Nanobody edits against a dinitrogenase iron-molybdenum cofactor biosynthesis domain-containing protein

This site mixes carboxylates and a lysine with aliphatic and aromatic side chains, spread over helix, strand and loop. A binder covering such a surface must bury nonpolar atoms without paying too much for stripping water from the charges beside them. The target is a dinitrogenase iron-molybdenum cofactor biosynthesis domain-containing protein, possibly just one domain of it, and the binder is a 126-residue nanobody. All structures and effects on binding come from a model's predictions, and none is measured.

Target sequence: MVVVIPVNNDNLEEAKITSFNDANFFLFLTLSTGAKIENYKFKKSFQDEMFDYIVVNNKNEELDEVFELGARALLARKNMYVEDIVEAIMFSELDEII

Starting nanobody: QVQLQESGGGLVQAGGSLTLSCAVSGLTSRVKAVGWFRQAPGKEREFVAAIRWRTQRTYYTDSVKGRFTISRDNAKNTVFLQMNSLKPEDTAVYYCAARTRLLSVLGIDEEDYDYWGQGTQVTVSS

Predicted starting complex, target first:
């Protein structure tokens, strides 16, 4: 499963979720069953690579392009660390935006 | 580098209580989780409990749920395992371990733990 998170920096351990406008990077996470991070990379945008989910920090994000790419969206809280988001995904604690 | 030192092991009667401590030192800013594992004689080492360092979310193996509590002292970089209603089956060497890598979020697999203490013996008599 590939999950994208807009983040404030390219340090996996310190990165926090941002809005699309405030993102310095889009983090691509490859997650296994049980939410283990198998691979990660930081990109400047999310449009040029396939993914299953994007995580957003507010419900008013513009998601038309995400849905046109065939991906889905999950709602996290503001200022969550990457590790906290991955944990929340594993416990199904993030609501999907439809 | 992260160092771990267990303390608080000993002999206790069945039904009794014991608190293990794990002092965590060194590059503690790199620690993502601390866990307790145990190894009974002739058995493989098994997961007991873990606590996420930042969130303090806790995880337990089924056989200790409701009896054991893992917690963290924020001021002293110390992790505790409060063991209540102890059974002879809880007799083991207890290890604390730290995970500094993000490759596993749950931290229930011992392969995900990269720093280990020397262990402390817990013996529960009938």
């Amino acid at each position: 499963m590939v999950v994208v998170i807009p983040v404030n920096n390219d340090n996996l351990e310190e990165a926090k979720i941002t809005s699309f406008n405030d993102a310095n990077f889009f983090l691509f996470l490859t997650l296994s069953t049980g939410a283990k991070i198998e691979n990660y990379k930081f990109k400047k945008s999310f449009q040029d690579e396939m993914f299953d989910y994007i995580v957003v920090n507010n419900k008013n994000e513009e998601l038309d392009e995400v849905f046109e790419l065939g991906a889905r969206a999950l709602l996290a809280r503001k200022n969550m660390y990457v590790e906290d988001i991955v944990e929340a995904i594993m416990f199904s604690e993030l609501d999907e935006i439809i | 580098q992260v160092q771990l030192q267990e303390s608080g092991g000993g002999l206790v009667q069945a039904g009794g209580s014991l608190t293990l401590s794990c002092a965590v030192s060194g590059l503690t800013s790199r620690v993502k989780a601390v866990g307790w594992f145990r190894q009974a004689p002739g058995k493989e080492r098994e997961f007991v409990a873990a606590i996420r360092w930042r969130t303090q979310r806790t995880y337990y193996t089924d056989s200790v749920k409701g009896r054991f509590t893992i917690s963290r002292d924020n001021a002293k970089n110390t992790v505790f395992l409060q063991m209540n209603s102890l059974k002879p089956e809880d007799t083991a060497v207890y290890y604390c371990a730290a995970r500094t890598r993000l490759l596993s979020v749950l931290g229930i697999d011992e392969e995900d733990y990269d720093y280990w203490g020397q262990g402390t013996q817990v013996t529960v008599s009938s």

Numbering runs sequentially along each chain, following no antibody scheme. Each mutant is made from the incumbent, the best design so far, and compared with it. The first incumbent is the starting nanobody, which the model cannot place reliably on the target.

Arg57Tyr/Tyr59Thr, a pair of CDR2 edits, ranks worse than the start and is dropped. Neither design has a dependable pose, so contacts cannot explain the result, and the effects of the two edits cannot be separated.

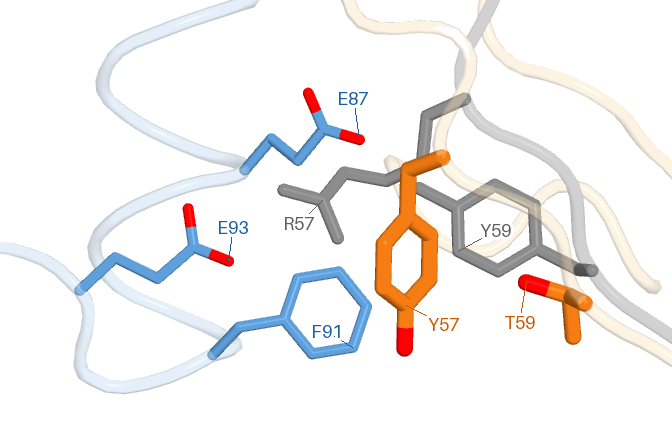
Arg57Tyr/Tyr59Thr is shown with old side chains in gray, new ones in orange, and target Glu87, Phe91 and Glu93 in blue. In every panel, a dashed line is a polar contact in that particular model; the text follows the consensus of the predictions, so the two can differ.

Arg99Met, in CDR3, is predicted to boost binding and is carried forward. The nanobody now settles into a defined pose, although Met99 makes no consistent contact with the target. The benefit is presumably indirect, perhaps through the shape of CDR3.

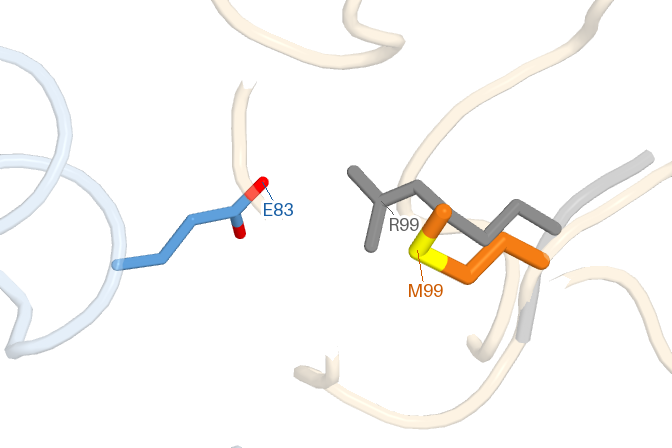
Arg99Met is shown with target Glu83.

Arg57Asn, in CDR2, scores level with the incumbent and is not adopted. Arg57 lies against target Glu87 and Phe91 and forms salt bridges with Glu87 and Glu93, whereas asparagine touches and hydrogen-bonds to Glu87 alone. Elsewhere, binder Lys32 loses its salt bridge to target Glu83, and binder Val105 trades target Met90 for Ala35. The arginine's ion pairs seem dispensable, at least when a hydrogen bond replaces them.

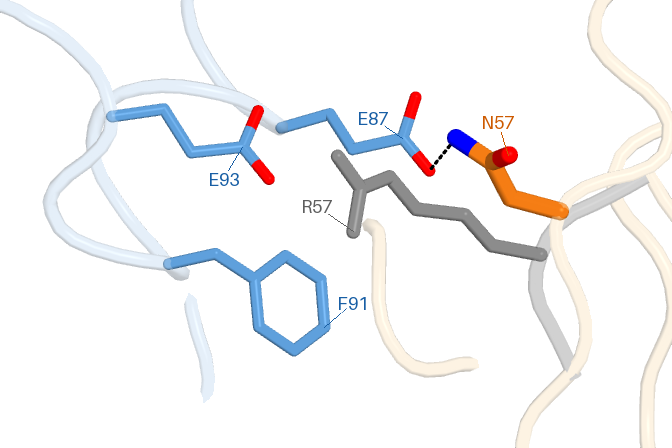
Arg57Asn appears with target Glu87, Phe91 and Glu93.

Tyr59Pro is computed to be unfavorable. The tyrosine rests against target Phe91 in the incumbent, and with proline the pose becomes uncertain. Proline removes the aromatic ring and also constrains the backbone, either of which could be responsible.

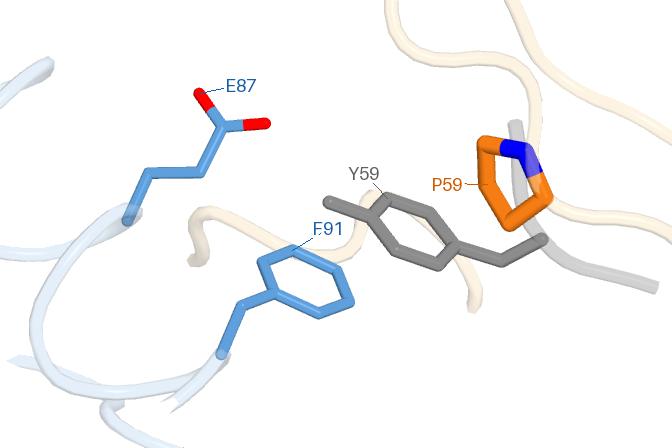
Tyr59Pro is drawn with target Glu87 and Phe91.

Ser104Glu, in CDR3, scores below the incumbent. Ser104 touches target Lys36, so a carboxylate might seem a natural partner, yet the mutant cannot be placed with confidence. The position may have too little room for a long charged side chain.

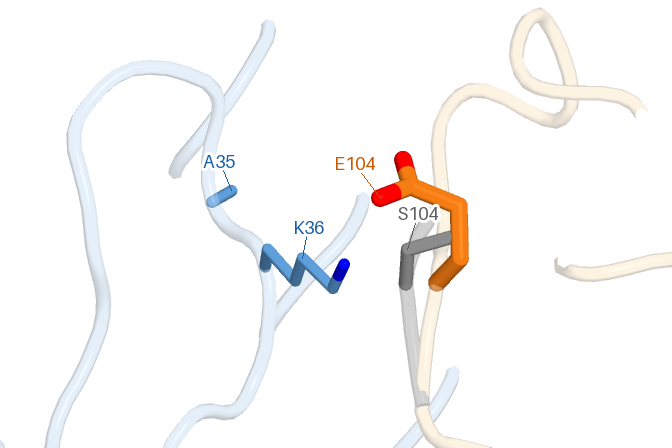
Ser104Glu is shown with target Ala35 and Lys36.

Glu111Ser, further along CDR3, leaves predicted binding about unchanged, and the incumbent stays. A salt bridge to target Lys36 gives way to a glancing contact, while binder Val105 and Leu106 pick up target Ala35 and Gly34, respectively. Either the bridge is worth little or the new contacts make up for it.

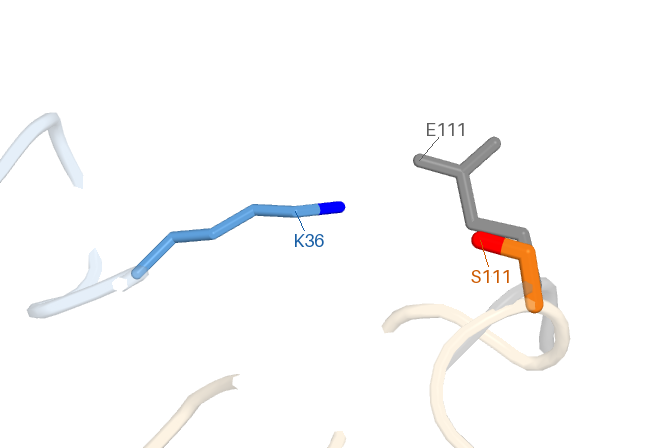
Glu111Ser appears with target Lys36.

Arg54Lys, in CDR2, is predicted to diminish binding. Arg54 lies against target Tyr81 and pairs with both Glu83 and Asp84. Lysine keeps the charge but yields no reliable pose, which suggests that the broad, flat guanidinium group matters for engaging neighboring carboxylates beside a ring.

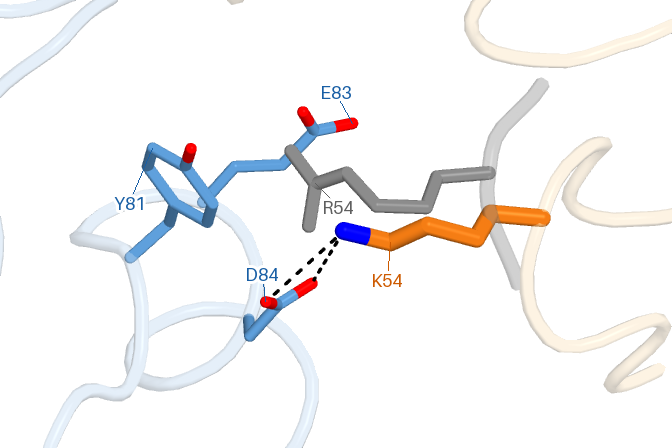
Arg54Lys is drawn with target Tyr81, Glu83 and Asp84.

Arg52Val, also in CDR2, ranks far worse. Arg52 forms a salt bridge with target Glu83, which a short hydrocarbon side chain cannot replace, and the model no longer settles on a binding mode. This ion pair may be an anchor of the interface.

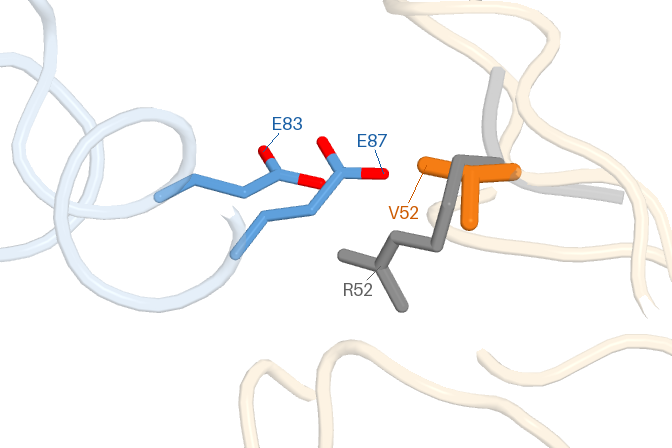
Arg52Val is shown with target Glu83 and Glu87.

With Val105Ile in CDR3, the nanobody is expected to be a stronger binder, and it becomes the incumbent. Valine already meets Val86, Glu87 and Met90 on the target helix. Isoleucine keeps those contacts and also reaches Ala35 on the target strand, so its extra carbon probably fills space between the two elements.

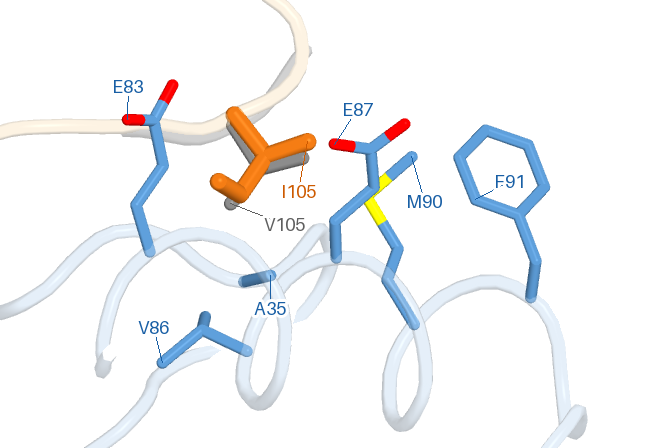
Val105Ile appears with target Ala35, Glu83, Val86, Glu87, Met90 and Phe91.

Arg52Ser scores far below the new incumbent. The salt bridge to target Glu83 is again removed, and the pose is again unresolved. Since a small polar residue fails as valine does, the position appears to need arginine's charge, its reach, or both.

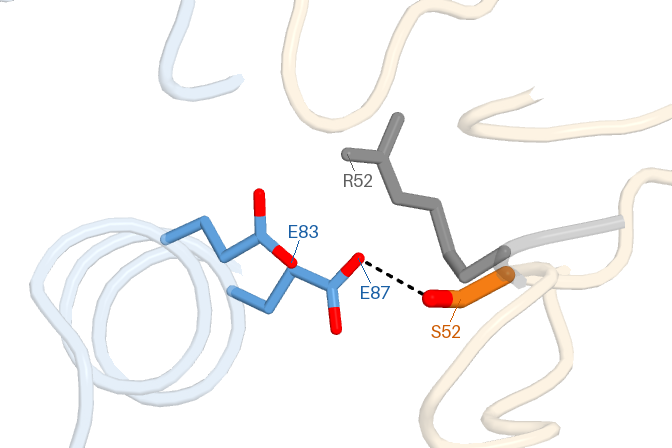
Arg52Ser is drawn with target Glu83 and Glu87.

Ser104Lys is computed to be strongly unfavorable. It puts a positive charge where serine touches target Lys36, and no trustworthy pose results. Repulsion may contribute, but glutamate is also disfavored here, so the likelier common cause is bulk or the loss of something specific to serine.

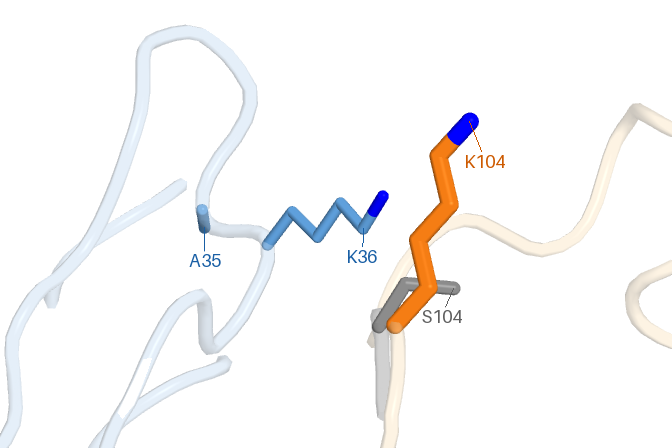
Ser104Lys is shown with target Ala35 and Lys36.

Leu102Val, in CDR3, ranks worse. Leucine nestles against target Leu12, Ile37 and Glu83, with a backbone hydrogen bond to Glu13. Valine keeps that bond and touches target Leu12, Glu13 and Glu83, but falls short of Ile37. Losing this hydrophobic contact plausibly accounts for the drop.

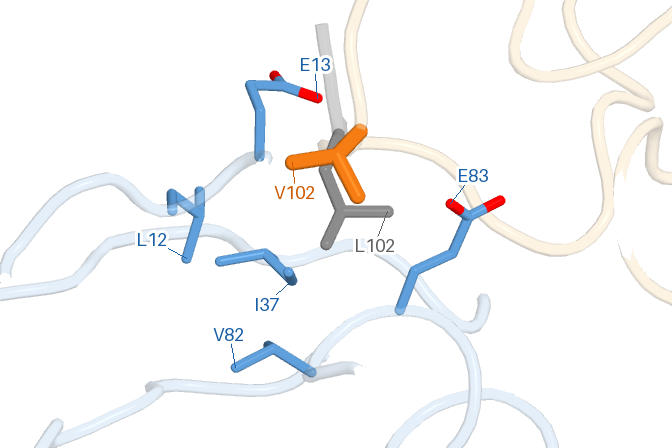
Leu102Val appears with target Leu12, Glu13, Ile37, Val82 and Glu83.

Ser104Ala/Asp112Arg is predicted to diminish binding sharply. Both original CDR3 residues meet target Lys36, the aspartate through a salt bridge, and the mutant has no dependable placement. Reversing a charge next to that lysine is a reasonable suspect, but neither edit is tested alone, and the other replacements of Ser104 also lose ground.

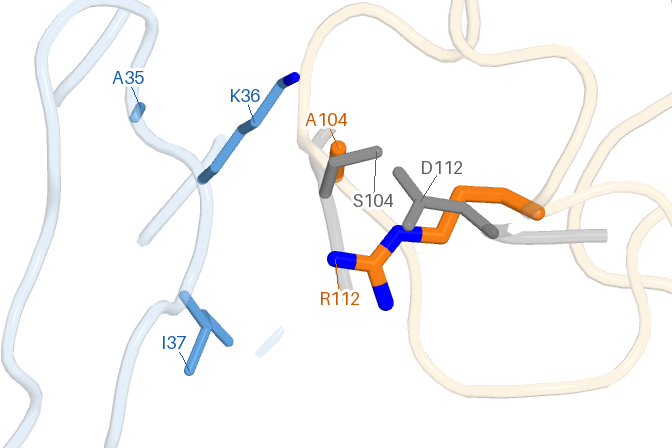
Ser104Ala/Asp112Arg is drawn with target Ala35, Lys36 and Ile37.

The Leu102Tyr mutant is expected to be a much weaker binder. Leucine's fit against target Leu12, Ile37 and Glu83 gives way to an uncertain pose, perhaps because a rigid phenol ring is too large for the space. Taken with the valine result, this points to a narrow preference for size and shape.

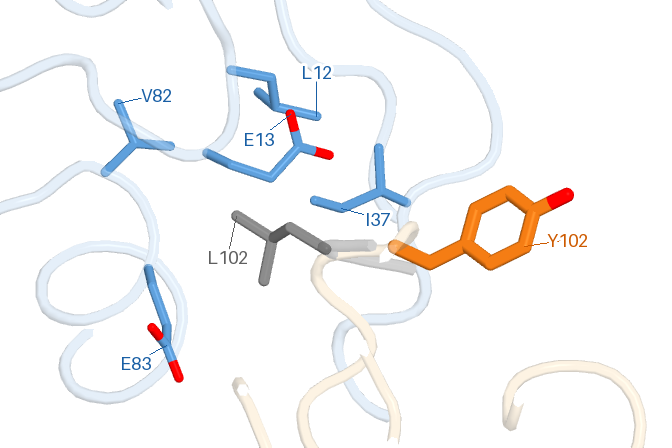
Leu102Tyr is overlaid on the earlier design's pose, with target Leu12, Glu13, Ile37, Val82 and Glu83.

Lys32Leu, in CDR1, scores far above the incumbent and replaces it. The lysine looks well employed, touching target Glu13, hydrogen-bonding to its backbone and forming a salt bridge with Glu83. Leucine simply leans on Glu83, while binder Leu102 gains contact with target Glu13. One reading is that burying the lysine costs more in lost hydration than its polar bonds return, especially as binder Arg52 and Arg54 already pair with the same carboxylate.

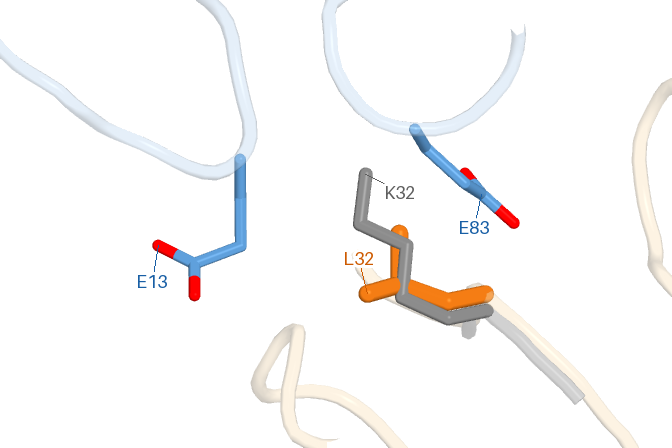
Lys32Leu is shown with target Glu13 and Glu83.

Tyr59Phe/Leu106Thr, spanning CDR2 and CDR3, is computed to be favorable, and both edits are kept. By this stage Tyr59 has no persistent target contact, whereas phenylalanine sits against target Phe91. Threonine touches target Met90, as leucine does. Meanwhile binder Ser104 and Asp112 lose their interactions with target Lys36. The restored aromatic contact may help, but the gain belongs to the pair.

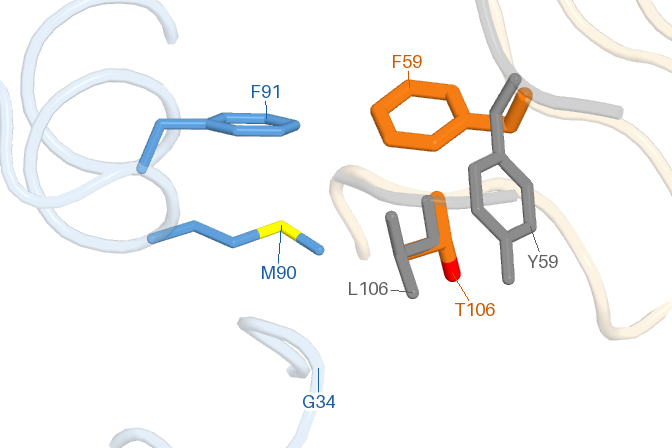
Tyr59Phe/Leu106Thr appears with target Gly34, Met90 and Phe91.

Arg54Leu ranks far worse and is rejected. Leucine could in principle still cover target Tyr81, but it cannot pair with Glu83 or Asp84, and the model finds no convincing pose. With lysine also disfavored, both the charge and the geometry of arginine seem to count.

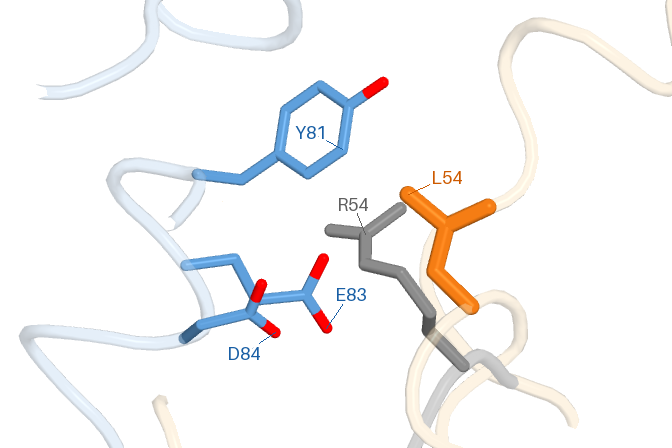
Arg54Leu is drawn with target Tyr81, Glu83 and Asp84.

The best design overall is Lys32Leu/Tyr59Phe/Arg99Met/Val105Ile/Leu106Thr. It ranks far better than the start, and its interface is predicted with confidence.

Final nanobody: QVQLQESGGGLVQAGGSLTLSCAVSGLTSRVLAVGWFRQAPGKEREFVAAIRWRTQRTFYTDSVKGRFTISRDNAKNTVFLQMNSLKPEDTAVYYCAAMTRLLSITGIDEEDYDYWGQGTQVTVSS

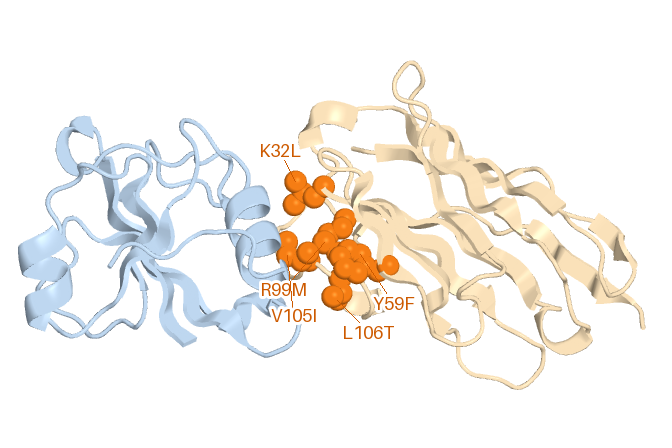
The final complex shows the target in pale blue and the binder in pale orange, with side chains that differ from the start as orange spheres.

The predictions favor a binder that meets the target's acidic helix with CDR2 arginines, Arg52 for target Glu83 and Arg54 for target Glu83, Asp84 and the adjacent Tyr81. Binder Thr55 and Arg57 engage target Glu87, though position 57 accepts asparagine. Positive charge is not favored everywhere near these acids, since leucine is much preferred to lysine at binder position 32.

In CDR3, the predictions favor closely fitted aliphatic side chains: leucine at 102 against target Leu12 and Ile37, and isoleucine at 105 between target Ala35 and the helix. Backbone hydrogen bonds from binder Leu103 and Ile105 to target Ile37 and Ala35 tie this loop to the strand. Binder Met99 is worth keeping despite its lack of steady contact, as are Phe59 and Thr106, taken together, against target Phe91 and Met90. Salt bridges to target Lys36 appear optional. The binder changes to avoid are replacing Arg52 or Arg54, shortening Leu102 or making it aromatic, placing proline at 59, putting a long charged residue at 104, and combining Ser104Ala with a charge reversal at 112.